# Mutating a minibinder against an RND efflux pump protein

The target was an RND efflux pump membrane fusion protein barrel-sandwich domain-containing protein from Piscirickettsiaceae, possibly just one domain of it.

Target sequence: MKQCFIGCLLTGGLFLGGVQTAWAEVVQIGSLVSGQVEKVMVMPGQNVKTGQLLMTIDDDRYQAKLKTARAEVKLWQLKLADAQIELDQALDLYDRTVTAKRELDAAQLAYDVVKQELVKAKANLESYQAWSKYFVIKAPVSGKIAKINAPKGTTVYKENTPLIQIEH

Starting binder sequence: SSAEEFKEYYEDIMESGMSEKEKEKAMQYLLLVMMKFIAREVKERGKTKEIKEMMEEMRKMMREIEERFPTKEVKKRIEKLRRLLRKL

Co-folded model of the target and the binder:
Amino acid sequence: MKQCFIGCLLTGGLFLGGVQTAWAEVVQIGSLVSGQVEKVMVMPGQNVKTGQLLMTIDDDRYQAKLKTARAEVKLWQLKLADAQIELDQALDLYDRTVTAKRELDAAQLAYDVVKQELVKAKANLESYQAWSKYFVIKAPVSGKIAKINAPKGTTVYKENTPLIQIEH
Amino acid sequence: SSAEEFKEYYEDIMESGMSEKEKEKAMQYLLLVMMKFIAREVKERGKTKEIKEMMEEMRKMMREIEERFPTKEVKKRIEKLRRLLRKL
Repeated sequence: MKQCFIGCLLTGGLFLGGVQTAWAEVVQIGSLVSGQVEKVMVMPGQNVKTGQLLMTIDDDRYQAKLKTARAEVKLWQLKLADAQIELDQALDLYDRTVTAKRELDAAQLAYDVVKQELVKAKANLESYQAWSKYFVIKAPVSGKIAKINAPKGTTVYKENTPLIQIEH
Repeated sequence: SSAEEFKEYYEDIMESGMSEKEKEKAMQYLLLVMMKFIAREVKERGKTKEIKEMMEEMRKMMREIEERFPTKEVKKRIEKLRRLLRKL
């Protein structure tokens, strides 16, 4: 009686089992910033979860630039406060018919210019803040640490330096 | 409060990566804005407790800025501001 039935089942089982177990995915984490690796929190063979801290890159120079960008925002906020004081005085004098409209318009323009400079300074600060995450390397997927390419003390360069490999 | 805002500006500028010359100019501008703000508040509301505290904070900042940036320009500016502050 039909032995072809048994051969089909065995072939099907081998096909599914062999294909599934042969393929492991490797994620290569590379650096998006330049700097020196400060700390590595994991070891080869260690299991990690998505979002787990893997390493840090020294960000002292970046923090200094961030502090400068914050100071620039504060400086433009001071300039806006001054321009507001001058505009309030110009409005009062114009309402009392002491000054011409041209003088009010000049104070309004000065205020508007400073307000736009503050918007620009805030956007620049936000641009710097967006870089902070690249100095703290976190696992993009869960898996096992396969390799640490850049141990503590390694100088890494943006877009060129592999950091850590994860198998998942 | 306004006093805490001016103190925050002072600290941020001092701890920034700005050049020493840029910091010197920024500090002179900070004191100018503080003086204008205090003068307006005194005119509109008188010497409230809050404004007296801000005047005292401004005097402290003037001492610190003069020590940090002991240039002829800064000393002349601060002497003028001290006279204006006493007249209030």

All structures and binding outcomes described here were predicted by computation, and none was measured.

## Candidate 1: E8->W

In terms of predicted binding, E8->W made the binder inferior to the starting design. The mutation exchanged an acid in the binder's first helix for a large aromatic ring. Neither version could be placed reliably on the target, so no contact could explain the decline. The starting sequence remained the working design.

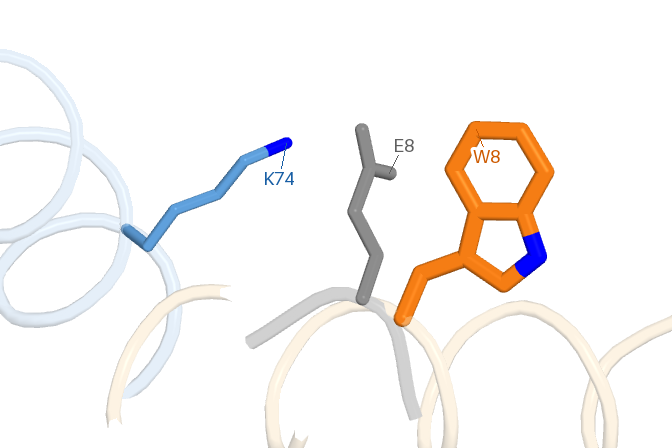
E8->W near target K74, with the old side chain in gray, the new one in orange and target residues in blue. In every panel, a dashed line is a polar contact in that particular model; a bond that most other predictions lack is treated as absent in the text.

## Candidate 2: V33->D

With V33->D, the binder's modelled hold on the target loosened. A small hydrophobic residue in the second helix became an acid, which is costly to bury and tends to destabilize helices. Either effect could have mattered, but the binding arrangement was uncertain both before and after. The mutation was dropped.

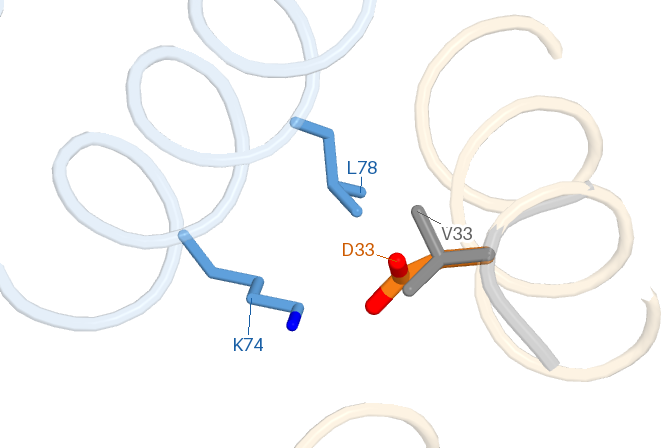
V33->D near target K74 and L78, with the old binder laid onto the new pose.

## Candidate 3: Y9->H

Predicted binding under Y9->H was impaired. Histidine kept a ring at this position in the first helix, though a smaller and more polar one. The binder still had no dependable position on the target, leaving the cause open, and Y9 stayed.

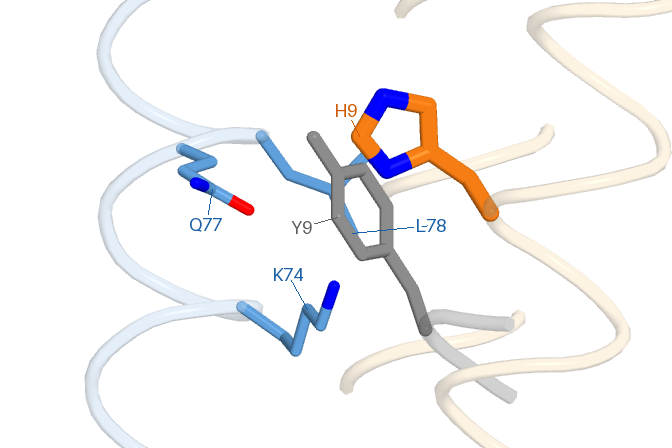
Y9->H with target K74, Q77 and L78.

## Candidate 4: L30->M

Against the working design, L30->M was computed to bind more strongly. The binder now settled into a credible pose, with M30 in its second helix resting against L78 on a target helix. Methionine is hydrophobic like leucine but unbranched and more flexible, which may have let it fit around L78 more easily. This candidate became the working design.

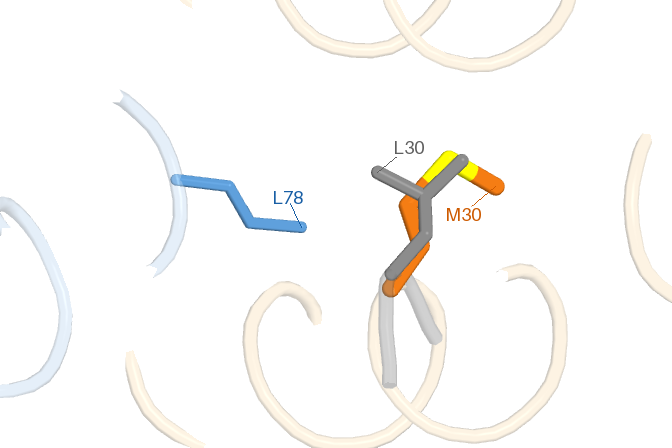
L30->M beside target L78.

## Candidate 5: E15->Q/Y29->I

E15->Q/Y29->I presumably left the binder inferior to the working design. Beforehand, E15 in the first helix had grazed target K67, while Y29 in the second had lain against target L78 and K79 and hydrogen-bonded to D82. Afterwards, the pose became unreliable. Glutamine removed a charge near a lysine, and isoleucine replaced the ring and hydroxyl with a side chain branched close to the backbone. Their effects could not be separated, and neither was kept.

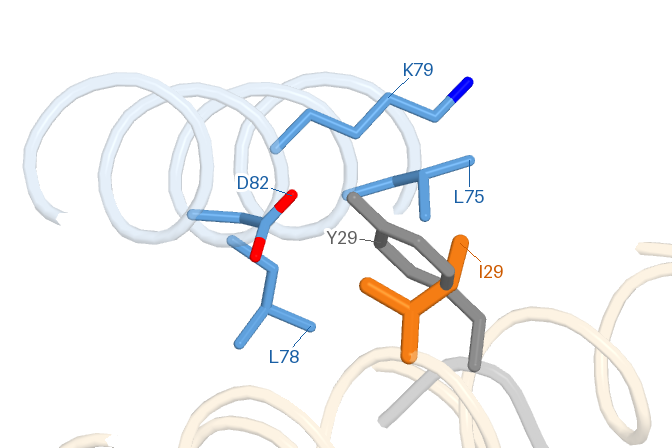
Y29->I with target L75, L78, K79 and D82.

## Candidate 6: S16->G

With S16->G, the predicted hold on the target tightened. S16, in the loop after the binder's first helix, had brushed target K67, T68 and A71, and glycine kept only the light contacts with K67 and A71. Nearby, binder D12 gained a salt bridge to target K74. Removing the side chain may have freed the loop and let the adjoining helix sit more favorably. G16 joined the working design.

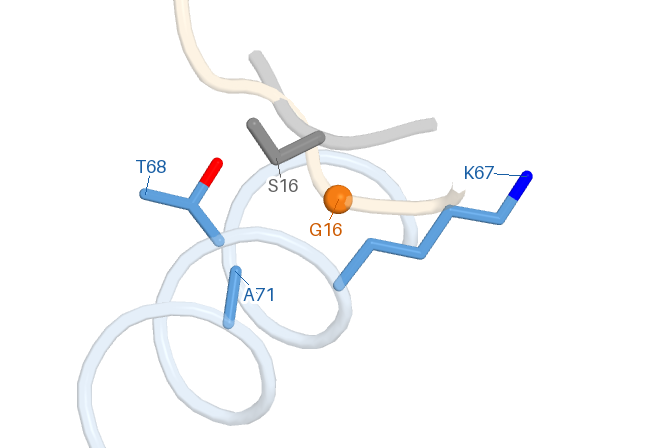
S16->G near target K67, T68 and A71.

## Candidate 7: Y9->K/G17->D

Modelled binding under Y9->K/G17->D was severely impaired. Binder Y9 had nestled against target K74, Q77 and L78, and the backbone of loop residue G17 had hydrogen-bonded to target T68. The variant had no trustworthy pose. Lysine plausibly brought an unwelcome positive charge toward K74, while aspartate may have constrained the loop. Either could have been responsible, and both were discarded.

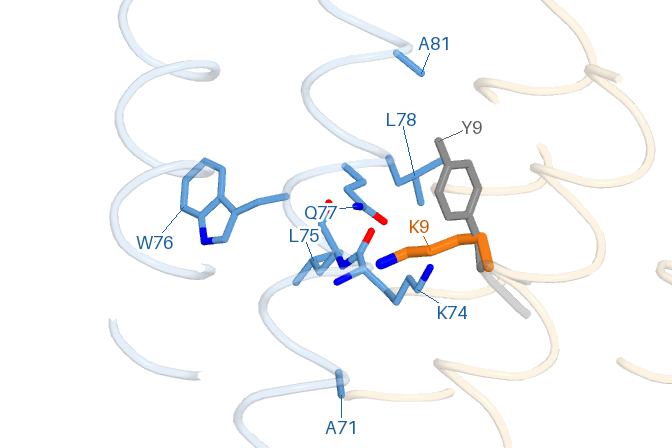
Y9->K, laid onto the earlier design's pose, amid target residues including K74, Q77 and L78.

## Candidate 8: E11->K/Y29->L

Relative to the working design, E11->K/Y29->L gave stronger predicted binding. Position 11, in the binder's first helix, had no consistent target contact with either charge. L29 retained the tyrosine's packing against target L78 and K79 but gave up all contact with D82, including the hydrogen bond.

That bond was evidently dispensable. Leucine favors helices more than isoleucine does and may have suited this site better, but each came with a second mutation, so the credit could not be assigned. Both K11 and L29 were carried forward.

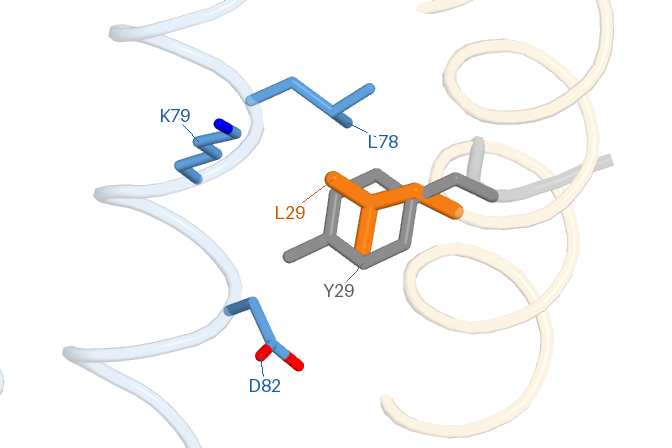
Y29->L with target L78, K79 and D82.

## Candidate 9: M58->F/M62->A

In predicted binding, M58->F/M62->A made the binder superior to the working design. Both positions lay in the binder's third helix and had no regular contact with the target before or after. Elsewhere, binder I13 came to rest against target L75. One larger and one smaller side chain might have repacked the binder and adjusted its binding face, though the contacts did not establish this. The pair entered the working design.

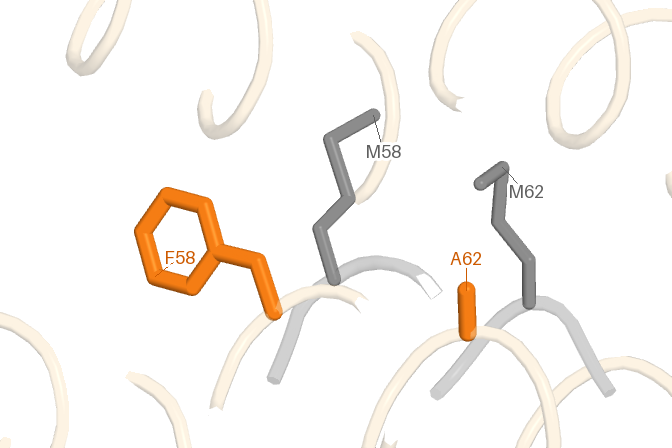
M58->F/M62->A, with no target residue close enough to be drawn.

## Candidate 10: F37->T/I78->A

With F37->T/I78->A, the computed hold on the target was essentially unchanged. F37, in the binder's second helix, had leaned on target I85, which the smaller threonine only just reached. Binder position 78, in the fourth helix, made no lasting target contact either way. The result suggested that a large ring against I85 was not essential. The working design stayed as it was.

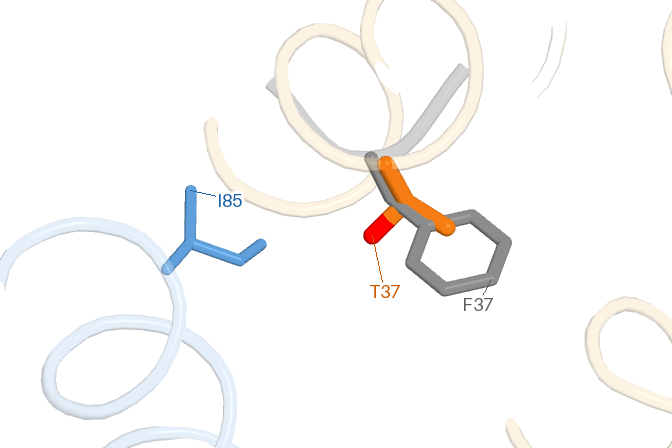
F37->T beside target I85.

## Candidate 11: Y9->E/M18->I

Under Y9->E/M18->I, predicted binding was greatly impaired. The pair altered the binder's tyrosine at target K74, Q77 and L78, along with a loop methionine that had stretched across target A71, E72 and L75. No convincing pose remained. Glutamate could in principle pair with K74 but lacked the ring's broad surface, and isoleucine lacked methionine's reach. Either loss may have mattered, and the candidate was set aside.

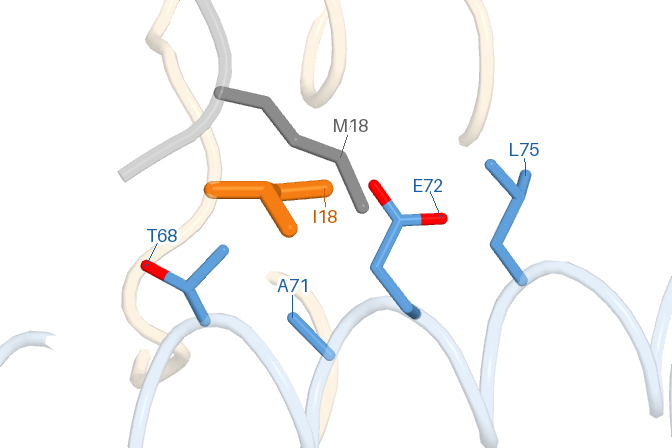
M18->I with target T68, A71, E72 and L75.

## Candidate 12: S2->K

S2->K and the working design were roughly equivalent in modelled binding. At the start of the binder's first helix, neither serine nor lysine engaged the target consistently. The contact between binder I13 and target L75 disappeared without evident cost, which cautioned against crediting it for the gain in candidate 9. S2 was retained.

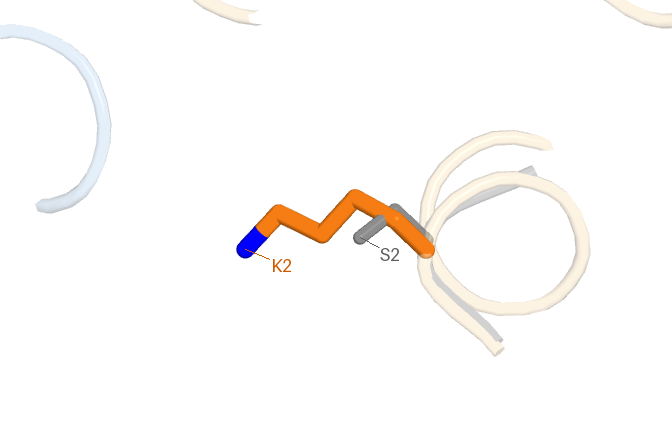
S2->K, with no target residue near enough to show.

## Candidate 13: L29->S

As a binder of this target, the L29->S variant was predicted to be far inferior to the working design. L29 had covered target L78 and K79, whereas with serine the pose could no longer be defined. A small polar residue presumably could not bury the target's leucine or the hydrocarbon stem of its lysine. As a lone mutation, this was good evidence that position 29 needed nonpolar bulk, and L29 stayed.

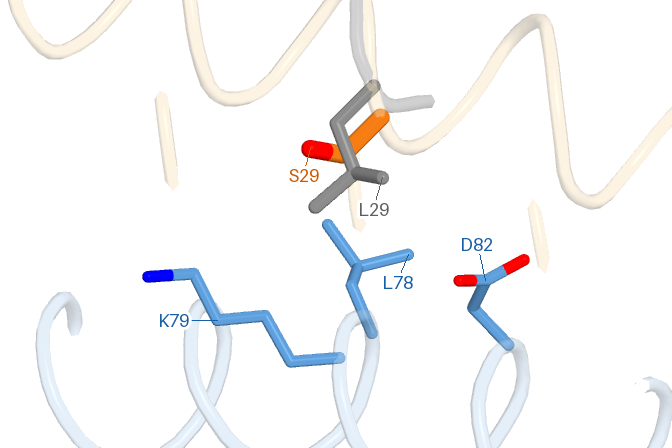
L29->S with target L78, K79 and D82.

## Candidate 14: R77->Q

With R77->Q, the expected hold on the target stayed about the same. This position in the binder's fourth helix had no persistent target contact, charged or neutral, which probably explained the tolerance. Binder I13 again lost touch with target L75 at no clear penalty. The mutation was not adopted.

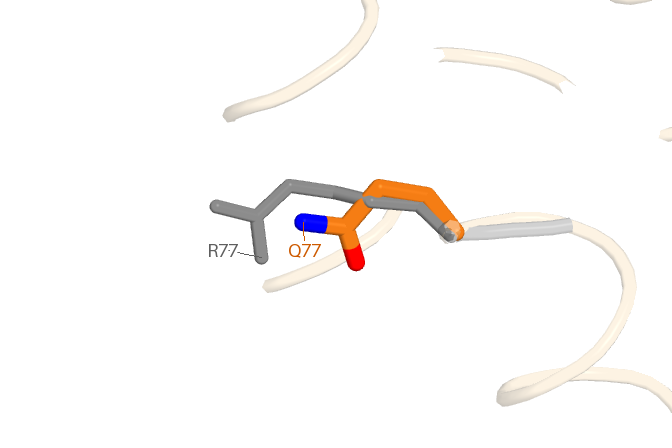
R77->Q, with no target residue within drawing range.

## Candidate 15: G17->Q/A26->V

Computed binding under G17->Q/A26->V was sharply impaired. Binder G17 had made its backbone hydrogen bond to target T68, and A26, in the second helix, had lightly touched target L75 and L78. Both became larger, and the binder's placement turned doubtful. Glutamine may have restricted the loop, or valine may have crowded the leucines. The pair could not distinguish these explanations and was dropped.

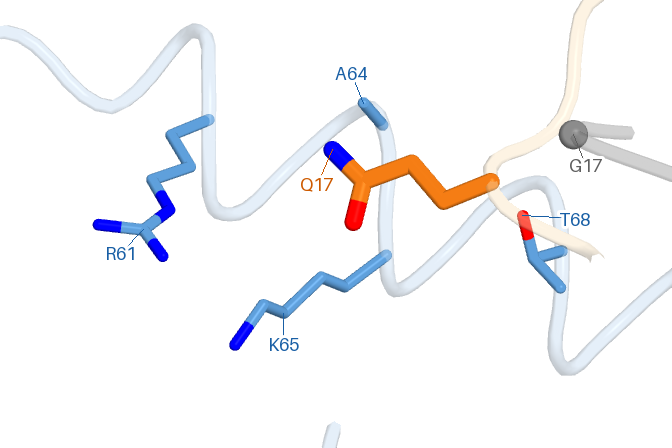
G17->Q near target R61, A64, K65 and T68.

## Candidate 16: Y9->L/E15->I

Compared with the working design, Y9->L/E15->I gave much weaker predicted binding. L9 still lay against target K74 but missed Q77 and L78, while I15 skimmed target K67 as the glutamate had. Binder F6 also lost target L78, and I13 lost L75. This pattern suggested that hydrophobicity alone could not replace the tyrosine's span, although losing the charge at position 15 may have contributed. Neither mutation was retained.

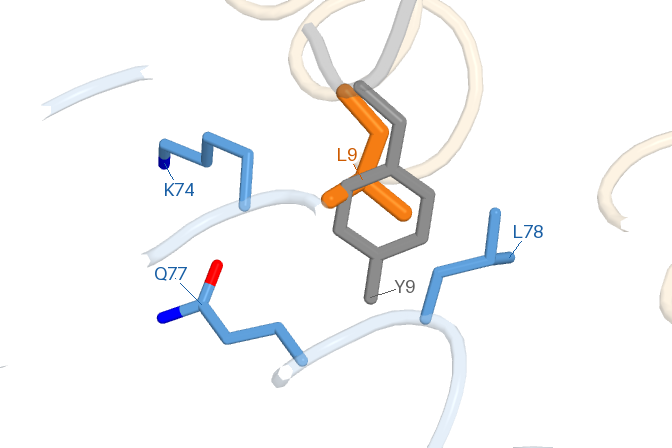
Y9->L with target K74, Q77 and L78.

## Candidate 17: M18->H

M18->H presumably made the binder far inferior to the working design. The methionine had lain along target A71, E72 and L75, but histidine left no credible pose. Its rigid, polar ring probably fitted this largely nonpolar patch poorly. Together with the isoleucine in candidate 11, this pointed to a need for a long, flexible hydrophobic chain. M18 was kept.

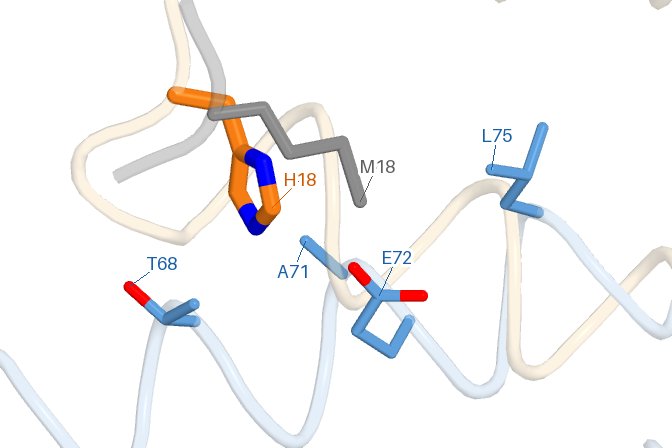
M18->H, laid onto the earlier design's pose, with target T68, A71, E72 and L75.

## Candidate 18: G17->H/M30->Y

With G17->H/M30->Y, the modelled hold on the target loosened greatly. H17 preserved the backbone hydrogen bond to target T68 and added packing against A64, but Y30 made only glancing contact with target L78. Binder F6 lost L78 as well, and M18 lost target A71 and E72. The bulkier residues may have displaced their neighbors, at a cost the new contact did not repay. Neither could be blamed alone, and both were discarded.

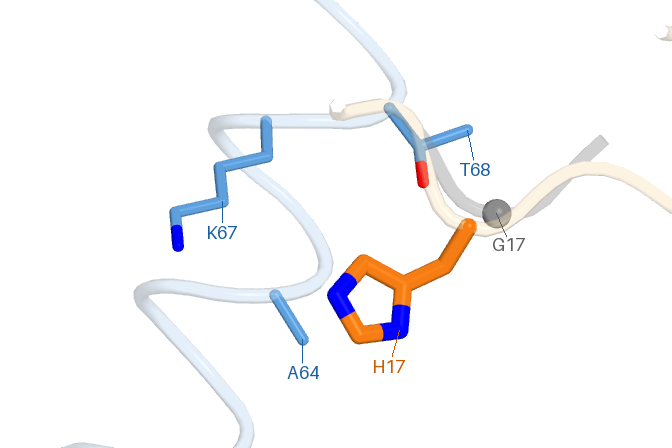
G17->H with target A64, K67 and T68.

## The final design

The best design overall was candidate 9, carrying E11->K/S16->G/Y29->L/L30->M/M58->F/M62->A. It was predicted to bind far better than the starting sequence, and its interface was modelled with confidence.

Final binder sequence: SSAEEFKEYYKDIMEGGMSEKEKEKAMQLMLLVMMKFIAREVKERGKTKEIKEMMEEFRKMAREIEERFPTKEVKKRIEKLRRLLRKL

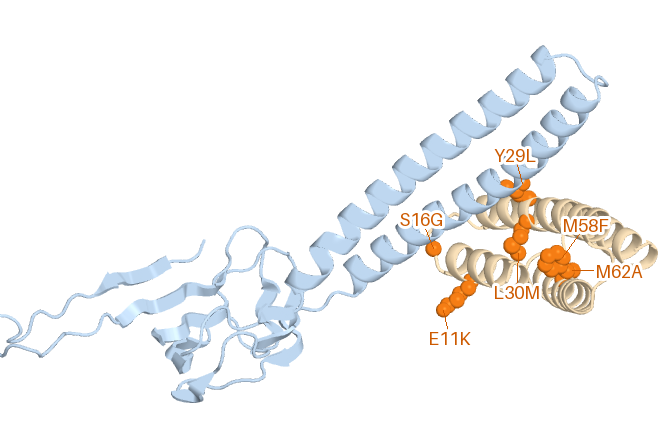
The whole final complex, with the target in pale blue, the binder in pale orange and side chains that differ from the start as orange spheres.

## What the predictions favored for this target

The predictions favored hydrophobic cover along the target's helical surface, centered on L78. Binder F6, Y9, L29, M30 and V33 surrounded that leucine, while I13 and M18 met target L75. Single mutations supported a flexible methionine at binder positions 18 and 30 and nonpolar bulk at 29, where leucine served well. Tyrosine was preferred at position 9, since every candidate replacing it fared worse, though most carried another mutation.

In the binder's loop, the predictions favored glycine at 16 and, less certainly, at 17, whose backbone bonded to target T68. Complementary charges bordered the hydrophobic patch. Binder E8 and D12 paired with target K74, K36 with target D82 and E86, and R40 with target D88, although these salt bridges were not tested individually in the final pose. Binder F37, against target I85, appeared more forgiving.

The changes to avoid were polar residues at binder positions 18, 29 and 33, loss of the tyrosine at 9, and probably added bulk at 17, 26 or 30. Away from the interface, most mutations made little predicted difference, but the gain from M58->F/M62->A suggested that the binder's own packing also counted.